# Reading a ClpS minibinder, side chain by side chain

The target is the adaptor protein ClpS core domain-containing protein from a Bacteroidales bacterium.

Target sequence: MTKRAPRPEDSSRHEDNERSLMLINDDINSFDHVIKSLVEVCGHDNIQAEQCAVLTHIKGGCVIKIADHATLEKMSAELRELSLDTVLI

Starting binder: SELERKLAKKAVAVFEKYSSEEDIAKALKKAVKDFIKENNLEGLFSKEALKKAIEKTGERGAQLYIDYVKQDPDFTKEEGGQAVVYLFIILAN

Structure prediction before any mutation:
């Protein structure tokens, strides 16, 4: 039996030296593009990426990663090259 | 769309009636299956793809509802219904 998929990252939970990267909804990119981009750039498994994509669409945004500032800046730049908007918070 | 609204409404009815993840998953699988039959959608997908999409939509829809929608007071059952629709779209492809 496979493990339950991990939850999207919770923006209220991180260490002092960590920031949160939030994916921002748009009406241009397909779910497939978002899912593949999250797997490729952020290391999500497919289930996590599906949940993040759906939650982003429904709620307008979803925390997709909690990490140090430099790591998140790199991810943000890579996602921007894939036409996906993010905010560090 | 009208079809998306119909599926979302069925999902909301499931969330209103059942409380355990297992019961919700089982009822969502039935709801998706009935939705497909009632709207003559069987021919749009292979039998194997459709069976997999039904099963996974039910399981992942229940998981998402229990883990995120039910736990968050700002997340409504109607939004949960929409999440099931988007999961079906993703998983049917």
């Amino acid at each position: 039996m496979t493990k339950r998929a991990p939850r999207p990252e919770d923006s209220s939970r991180h260490e002092d030296n960590e920031r949160s990267l939030m994916l921002i909804n748009d009406d241009i990119n397909s779910f497939d593009h978002v899912i593949k981009s999250l797997v490729e750039v952020c290391g999500h498994d497919n289930i996590q990426a599906e949940q993040c994509a759906v939650l982003t669409h429904i709620k307008g945004g979803c925390v997709i990663k909690i990490a140090d500032h430099a790591t998140l800046e790199k991810m943000s730049a890579e996602l921007r090259e894939l036409s996906l908007d993010t905010v560090l918070i | 769309s009208e079809l998306e609204r119909k599926l979302a409404k069925k999902a909301v009815a499931v969330f209103e009636k059942y409380s355990s993840e297992e019961d919700i998953a089982k009822a969502l699988k039935k709801a998706v299956k009935d939705f497909i039959k009632e709207n003559n959608l069987e021919g749009l997908f292979s039998k194997e793809a459709l069976k997999k999409a039904i099963e996974k939509t039910g399981e992942r829809g229940a998981q998402l509802y229990i883990d995120y929608v039910k736990q968050d007071p700002d997340f409504t059952k109607e939004e949960g219904g929409q999440a099931v629709v988007y999961l079906f779209i993703i998983l049917a492809n």

All structures and effects on binding here are a prediction model's educated guesses, not measurements.

## Mutant 1

Does the binder edit Ile90Arg leave binding intact?

Prediction: Yes, essentially untouched. Ile90, on helix 4, rests against the target's Phe31, Ile35 and Glu50. Arginine keeps only Phe31 but adds a salt bridge to the target's Asp32, perhaps offsetting the lost packing. The starting design remains the running best.

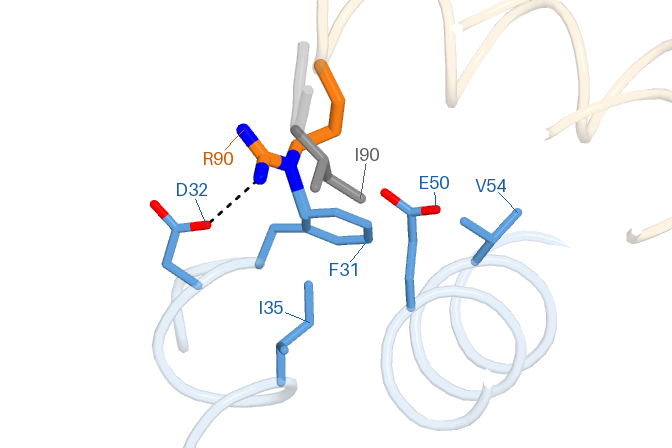
Ile90Arg, with the old side chain gray, the new one orange, and target residues Phe31, Asp32, Ile35, Glu50 and Val54 blue. Throughout, dashed lines are the polar contacts of just the one model drawn; some don't hold up in repeat predictions, and the text doesn't count them.

## Mutant 2

Would Glu79Tyr hurt the binder's grip?

Prediction: Yes, it would weaken it greatly. Glu79, on helix 4, touches the target's Ile58 and forms a salt bridge with its Lys59. With tyrosine, the binder cannot be placed reliably, suggesting that a bulky, neutral ring is a poor substitute for the acid. Glu79 stays.

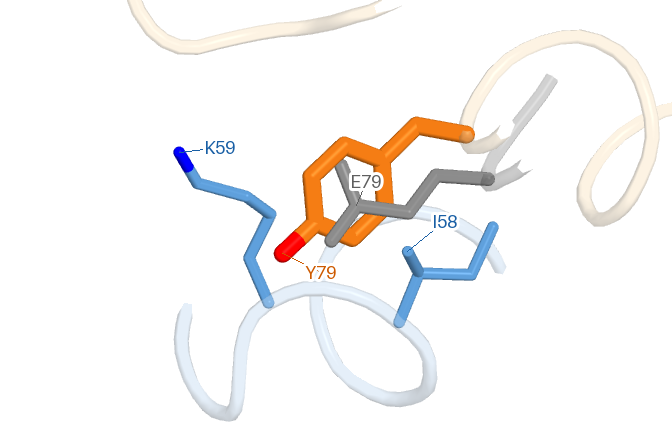
Glu79Tyr beside the target's Ile58 and Lys59.

## Mutant 3

Does Ala53Leu raise binding?

Prediction: It doesn't; binding is flat. Neither side chain at this helix 3 position makes lasting contact with the target, so the extra bulk probably has little to offer. The edit is dropped.

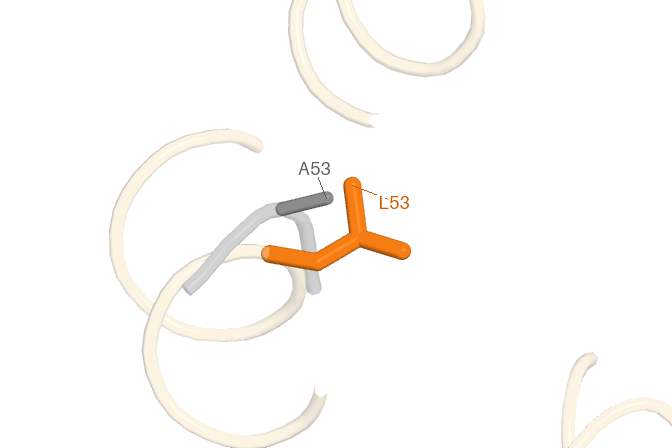
Ala53Leu, with no target residue near enough to draw.

## Mutant 4

Do Tyr68Ile and Glu79Leu leave binding intact?

Prediction: No, they impair it severely. Tyr68, on helix 3, lies against the target's Arg7 and Leu55, while Glu79 pairs with its Lys59. Leucine cannot supply that charge, but the mutant's placement is too uncertain to read contacts, and either edit could contribute. Neither is kept.

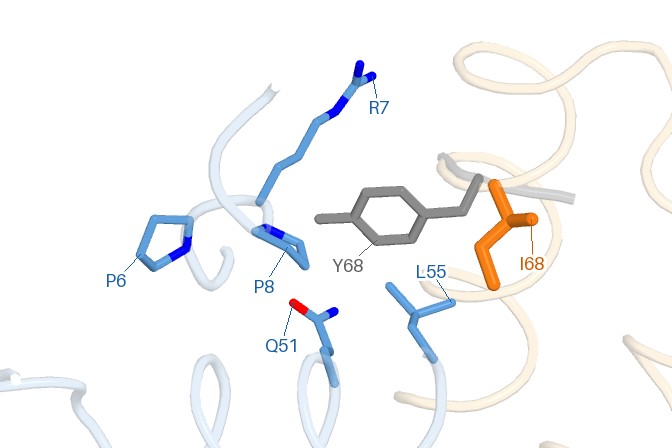
Tyr68Ile laid onto the earlier pose, with the target's Pro6, Arg7, Pro8, Gln51 and Leu55.

## Mutant 5

Would Tyr86Asp loosen the binder's hold?

Prediction: No, it would improve it. Tyr86, on helix 4, contacts the target's Phe31, Val54, His57 and Ile58. Aspartate gives up packing against His57 and Ile58 but preserves tyrosine's hydrogen bond to His57. A compact acid may be the better partner for that histidine. This becomes the running best.

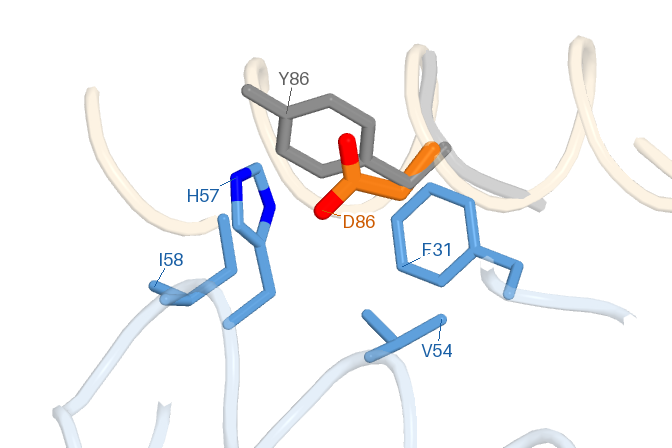
Tyr86Asp among the target's Phe31, Val54, His57 and Ile58.

## Mutant 6

Do Glu21Arg and Leu91Met strengthen binding?

Prediction: They don't; it stays level. On helix 2, arginine loses Glu21's salt bridge to the target's Arg4, hinting that this pairing is dispensable. On helix 4, methionine only grazes the target's Glu50, as leucine does. The running best is unchanged.

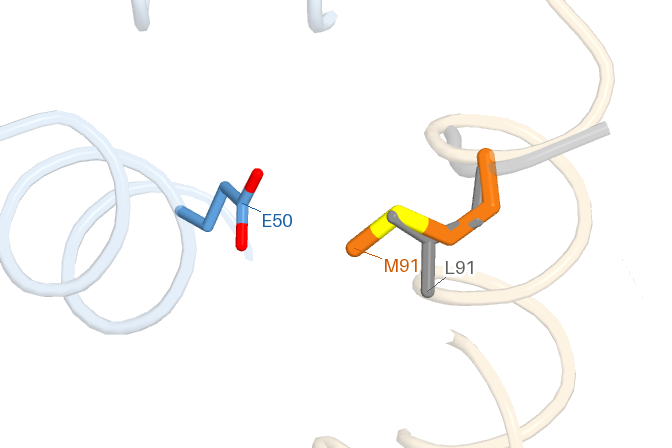
Leu91Met near the target's Glu50.

## Mutant 7

Does binding survive Leu64Phe and Leu87Tyr?

Prediction: Yes, and it improves. Both leucines touch the target's Val54. From helix 3, Phe64 also reaches the target's Leu55 and Ile58, while Tyr87 on helix 4 stays against Val54. Larger rings plausibly cover this hydrophobic patch better, though neither edit is tested alone. Both join the running best.

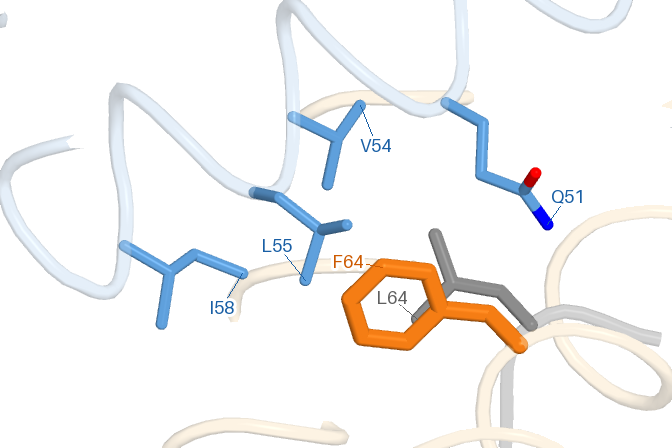
Leu64Phe with the target's Gln51, Val54, Leu55 and Ile58.

## Mutant 8

Would Glu79Ser hurt the binder's grip?

Prediction: Yes, it would weaken binding. Short, neutral serine loses the salt bridge to the target's Lys59 and hardly reaches its Ile58. The binder's Asp72 pairs with Lys59 instead, apparently without making up the loss. Glu79 is retained.

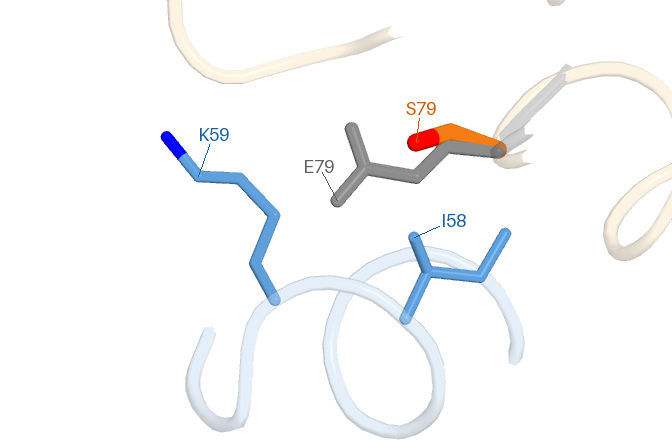
Glu79Ser beside the target's Ile58 and Lys59.

## Mutant 9

Do Gly61Ala and Leu91Tyr raise binding?

Prediction: They do. Where Leu91 only brushes the target's Glu50, tyrosine lies against it and forms a hydrogen bond. Position 61 makes no lasting target contact either way, though alanine may steady helix 3 better than flexible glycine. The credit cannot be divided, and both edits carry forward.

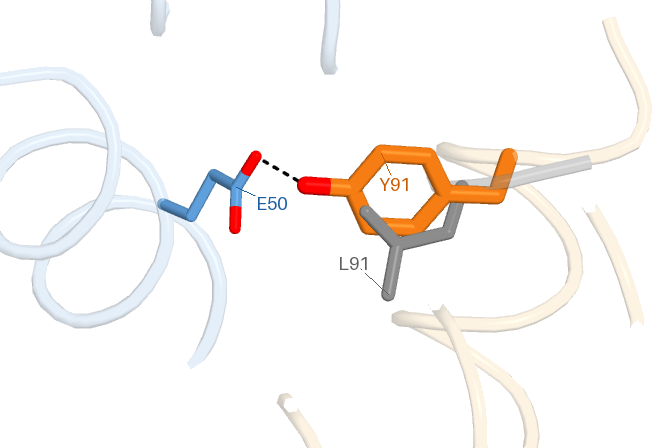
Leu91Tyr next to the target's Glu50.

## Mutant 10

Does Ile89Lys leave binding intact?

Prediction: Yes, much as it is. Both side chains at this helix 4 position lean on the target's Phe31, with lysine's hydrocarbon stem presumably standing in for isoleucine. The running best keeps Ile89.

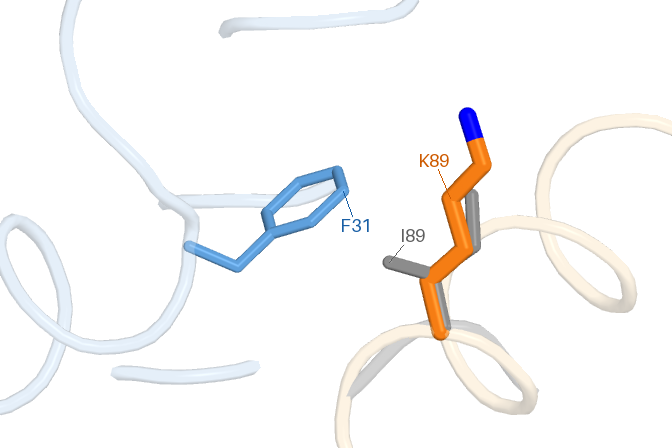
Ile89Lys beside the target's Phe31.

## Mutant 11

Would Arg60Tyr with Asp86Met weaken the binder's hold?

Prediction: Yes, it would. On helix 3, tyrosine still meets the target's Ile47 and adds its Thr2, but forfeits Arg60's salt bridge to Glu50. Methionine keeps Asp86's packing but loses the hydrogen bond to the target's His57. Either polar loss could be responsible, and both edits are dropped.

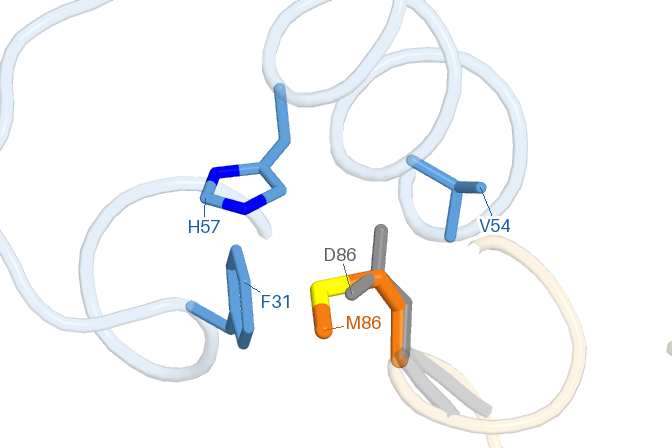
Asp86Met with the target's Phe31, Val54 and His57, the old binder laid onto the new pose.

## Mutant 12

Do Glu79Pro and Ala83Asp increase binding?

Prediction: They don't; they lower it sharply. Proline loses contact with the target's Ile58 and Lys59 and may distort helix 4. Asp83, on the same helix, only skims the target's Val54 and Ile58, as alanine does, but brings a charge near these hydrophobic residues. The binder shifts, and its Arg60 loses the bridge to the target's Glu50. The running best stands.

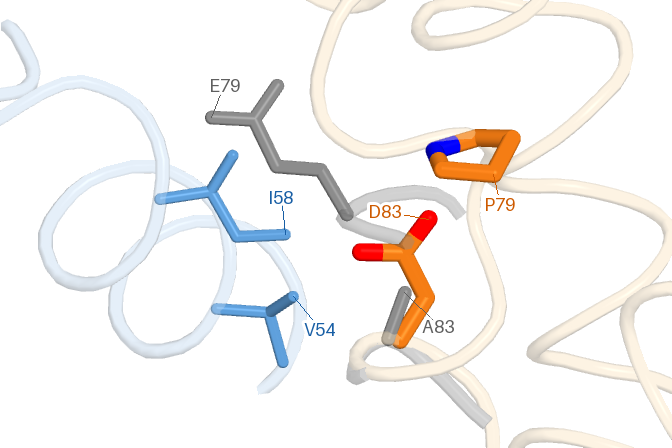
Glu79Pro and Ala83Asp with the target's Val54 and Ile58, the old binder laid onto the new pose.

## Mutant 13

Is binding preserved with Glu79Val and Tyr91Glu?

Prediction: No, it is impaired. Valine still touches the target's Ile58 but cannot pair with its Lys59. Glu91 replaces a hydrogen bond to the target's Glu50 with a nearby like charge. Lost attraction and new repulsion may both matter, and neither edit is kept.

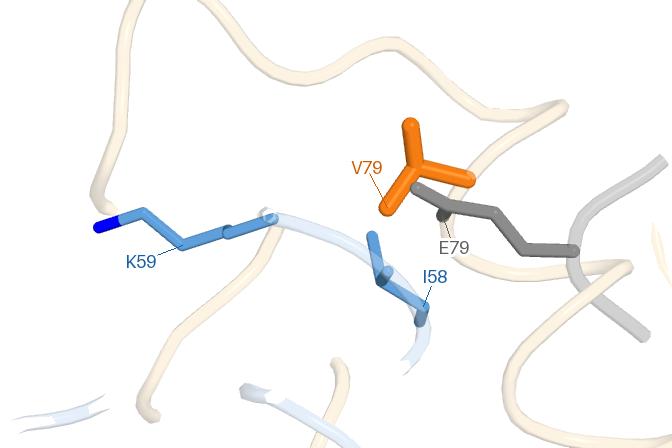
Glu79Val beside the target's Ile58 and Lys59.

## Mutant 14

Would Tyr68Gln hurt the binder's grip?

Prediction: No, binding should hold steady. Glutamine stays against the target's Leu55 but loses tyrosine's packing and hydrogen bond with its Gln51, suggesting that those add little. Tyr68 remains in the running best.

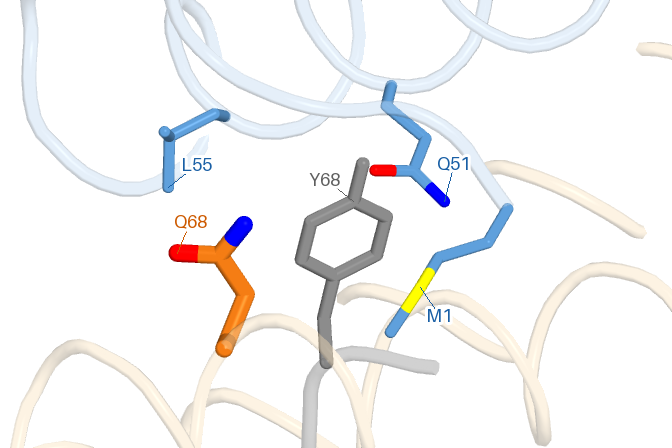
Tyr68Gln with the target's Met1, Gln51 and Leu55.

## Mutant 15

Do Glu79Leu and Tyr87Arg raise binding?

Prediction: They don't; it falls steeply. No dependable arrangement of the complex emerges, so the new contacts are unknown. The edits remove the acid facing the target's Lys59 and the ring against its Glu50 and Val54, and either change could be costly. Both are discarded.

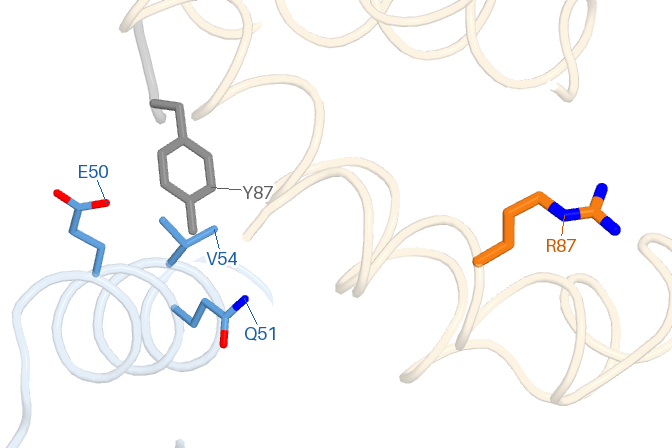
Tyr87Arg laid onto the earlier pose, with the target's Glu50, Gln51 and Val54.

## Mutant 16

Do Phe75Lys and Ala83Leu leave binding intact?

Prediction: No, they damage it badly. Phe75, in a binder loop, sits against the target's Leu55 and Lys59. Lysine there might repel Lys59, while Leu83 might crowd the target's Val54 and Ile58. Without a trustworthy placement of the mutant, both ideas remain guesses. Neither edit carries forward.

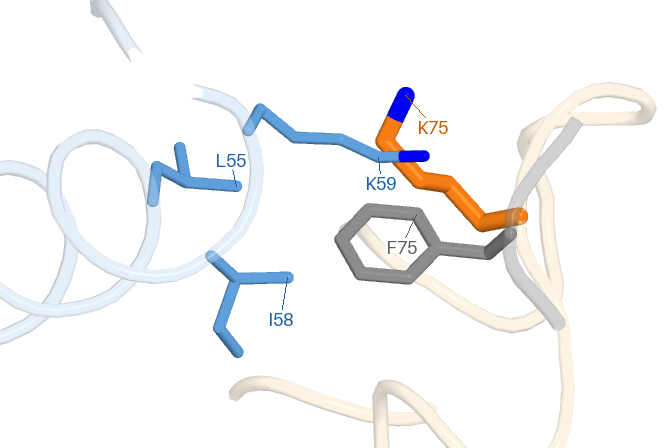
Phe75Lys laid onto the earlier pose, with the target's Leu55, Ile58 and Lys59.

## Mutant 17

Would Asp23Glu and Tyr68Phe loosen the binder's hold?

Prediction: No, it should stay about the same. Position 23, on helix 2, has no stable target contact with either acid. Phenylalanine keeps Tyr68's packing against the target's Gln51 and Leu55 without the hydrogen bond, which again looks optional. The running best is unchanged.

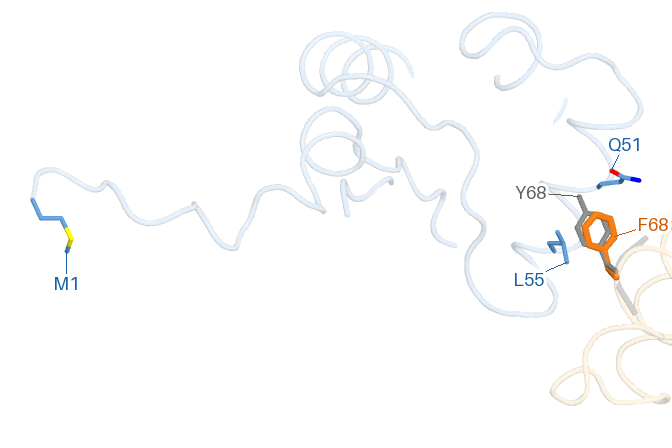
Tyr68Phe with the target's Met1, Gln51 and Leu55.

## What the predictions favor

The overall best is mutant 9, which carries Gly61Ala, Leu64Phe, Tyr86Asp, Leu87Tyr and Leu91Tyr and is predicted to bind far better than the start.

Final binder: SELERKLAKKAVAVFEKYSSEEDIAKALKKAVKDFIKENNLEGLFSKEALKKAIEKTGERAAQFYIDYVKQDPDFTKEEGGQAVVDYFIIYAN

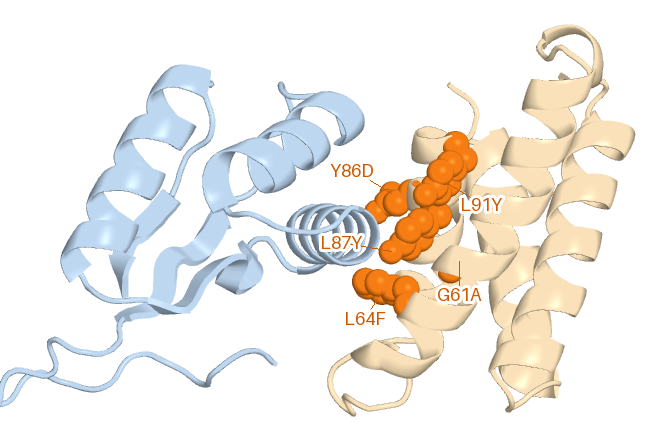
The final complex, with the target pale blue, the binder pale orange and side chains that differ from the start as orange spheres.

The predictions favor a binder that covers the target's helical patch of Val54, Leu55 and Ile58 and pairs with the polar residues around it. Aromatic rings at binder positions 64, 75 and 87 supply much of that cover. Around them, Glu79 meets the target's Lys59, Asp86 its His57, and Arg60 and Tyr91 its Glu50. Single edits support the acids at 79 and 86, while the other preferences rest on paired edits.

Binder positions 68, 89 and 90 touch the target but tolerate some substitutions. The clearest thing to avoid is replacing Glu79, since every mutant lacking it is predicted to bind more weakly. More tentatively, the predictions discourage placing like charges beside the target's Glu50 or Lys59, and adding bulk or charge at binder position 83.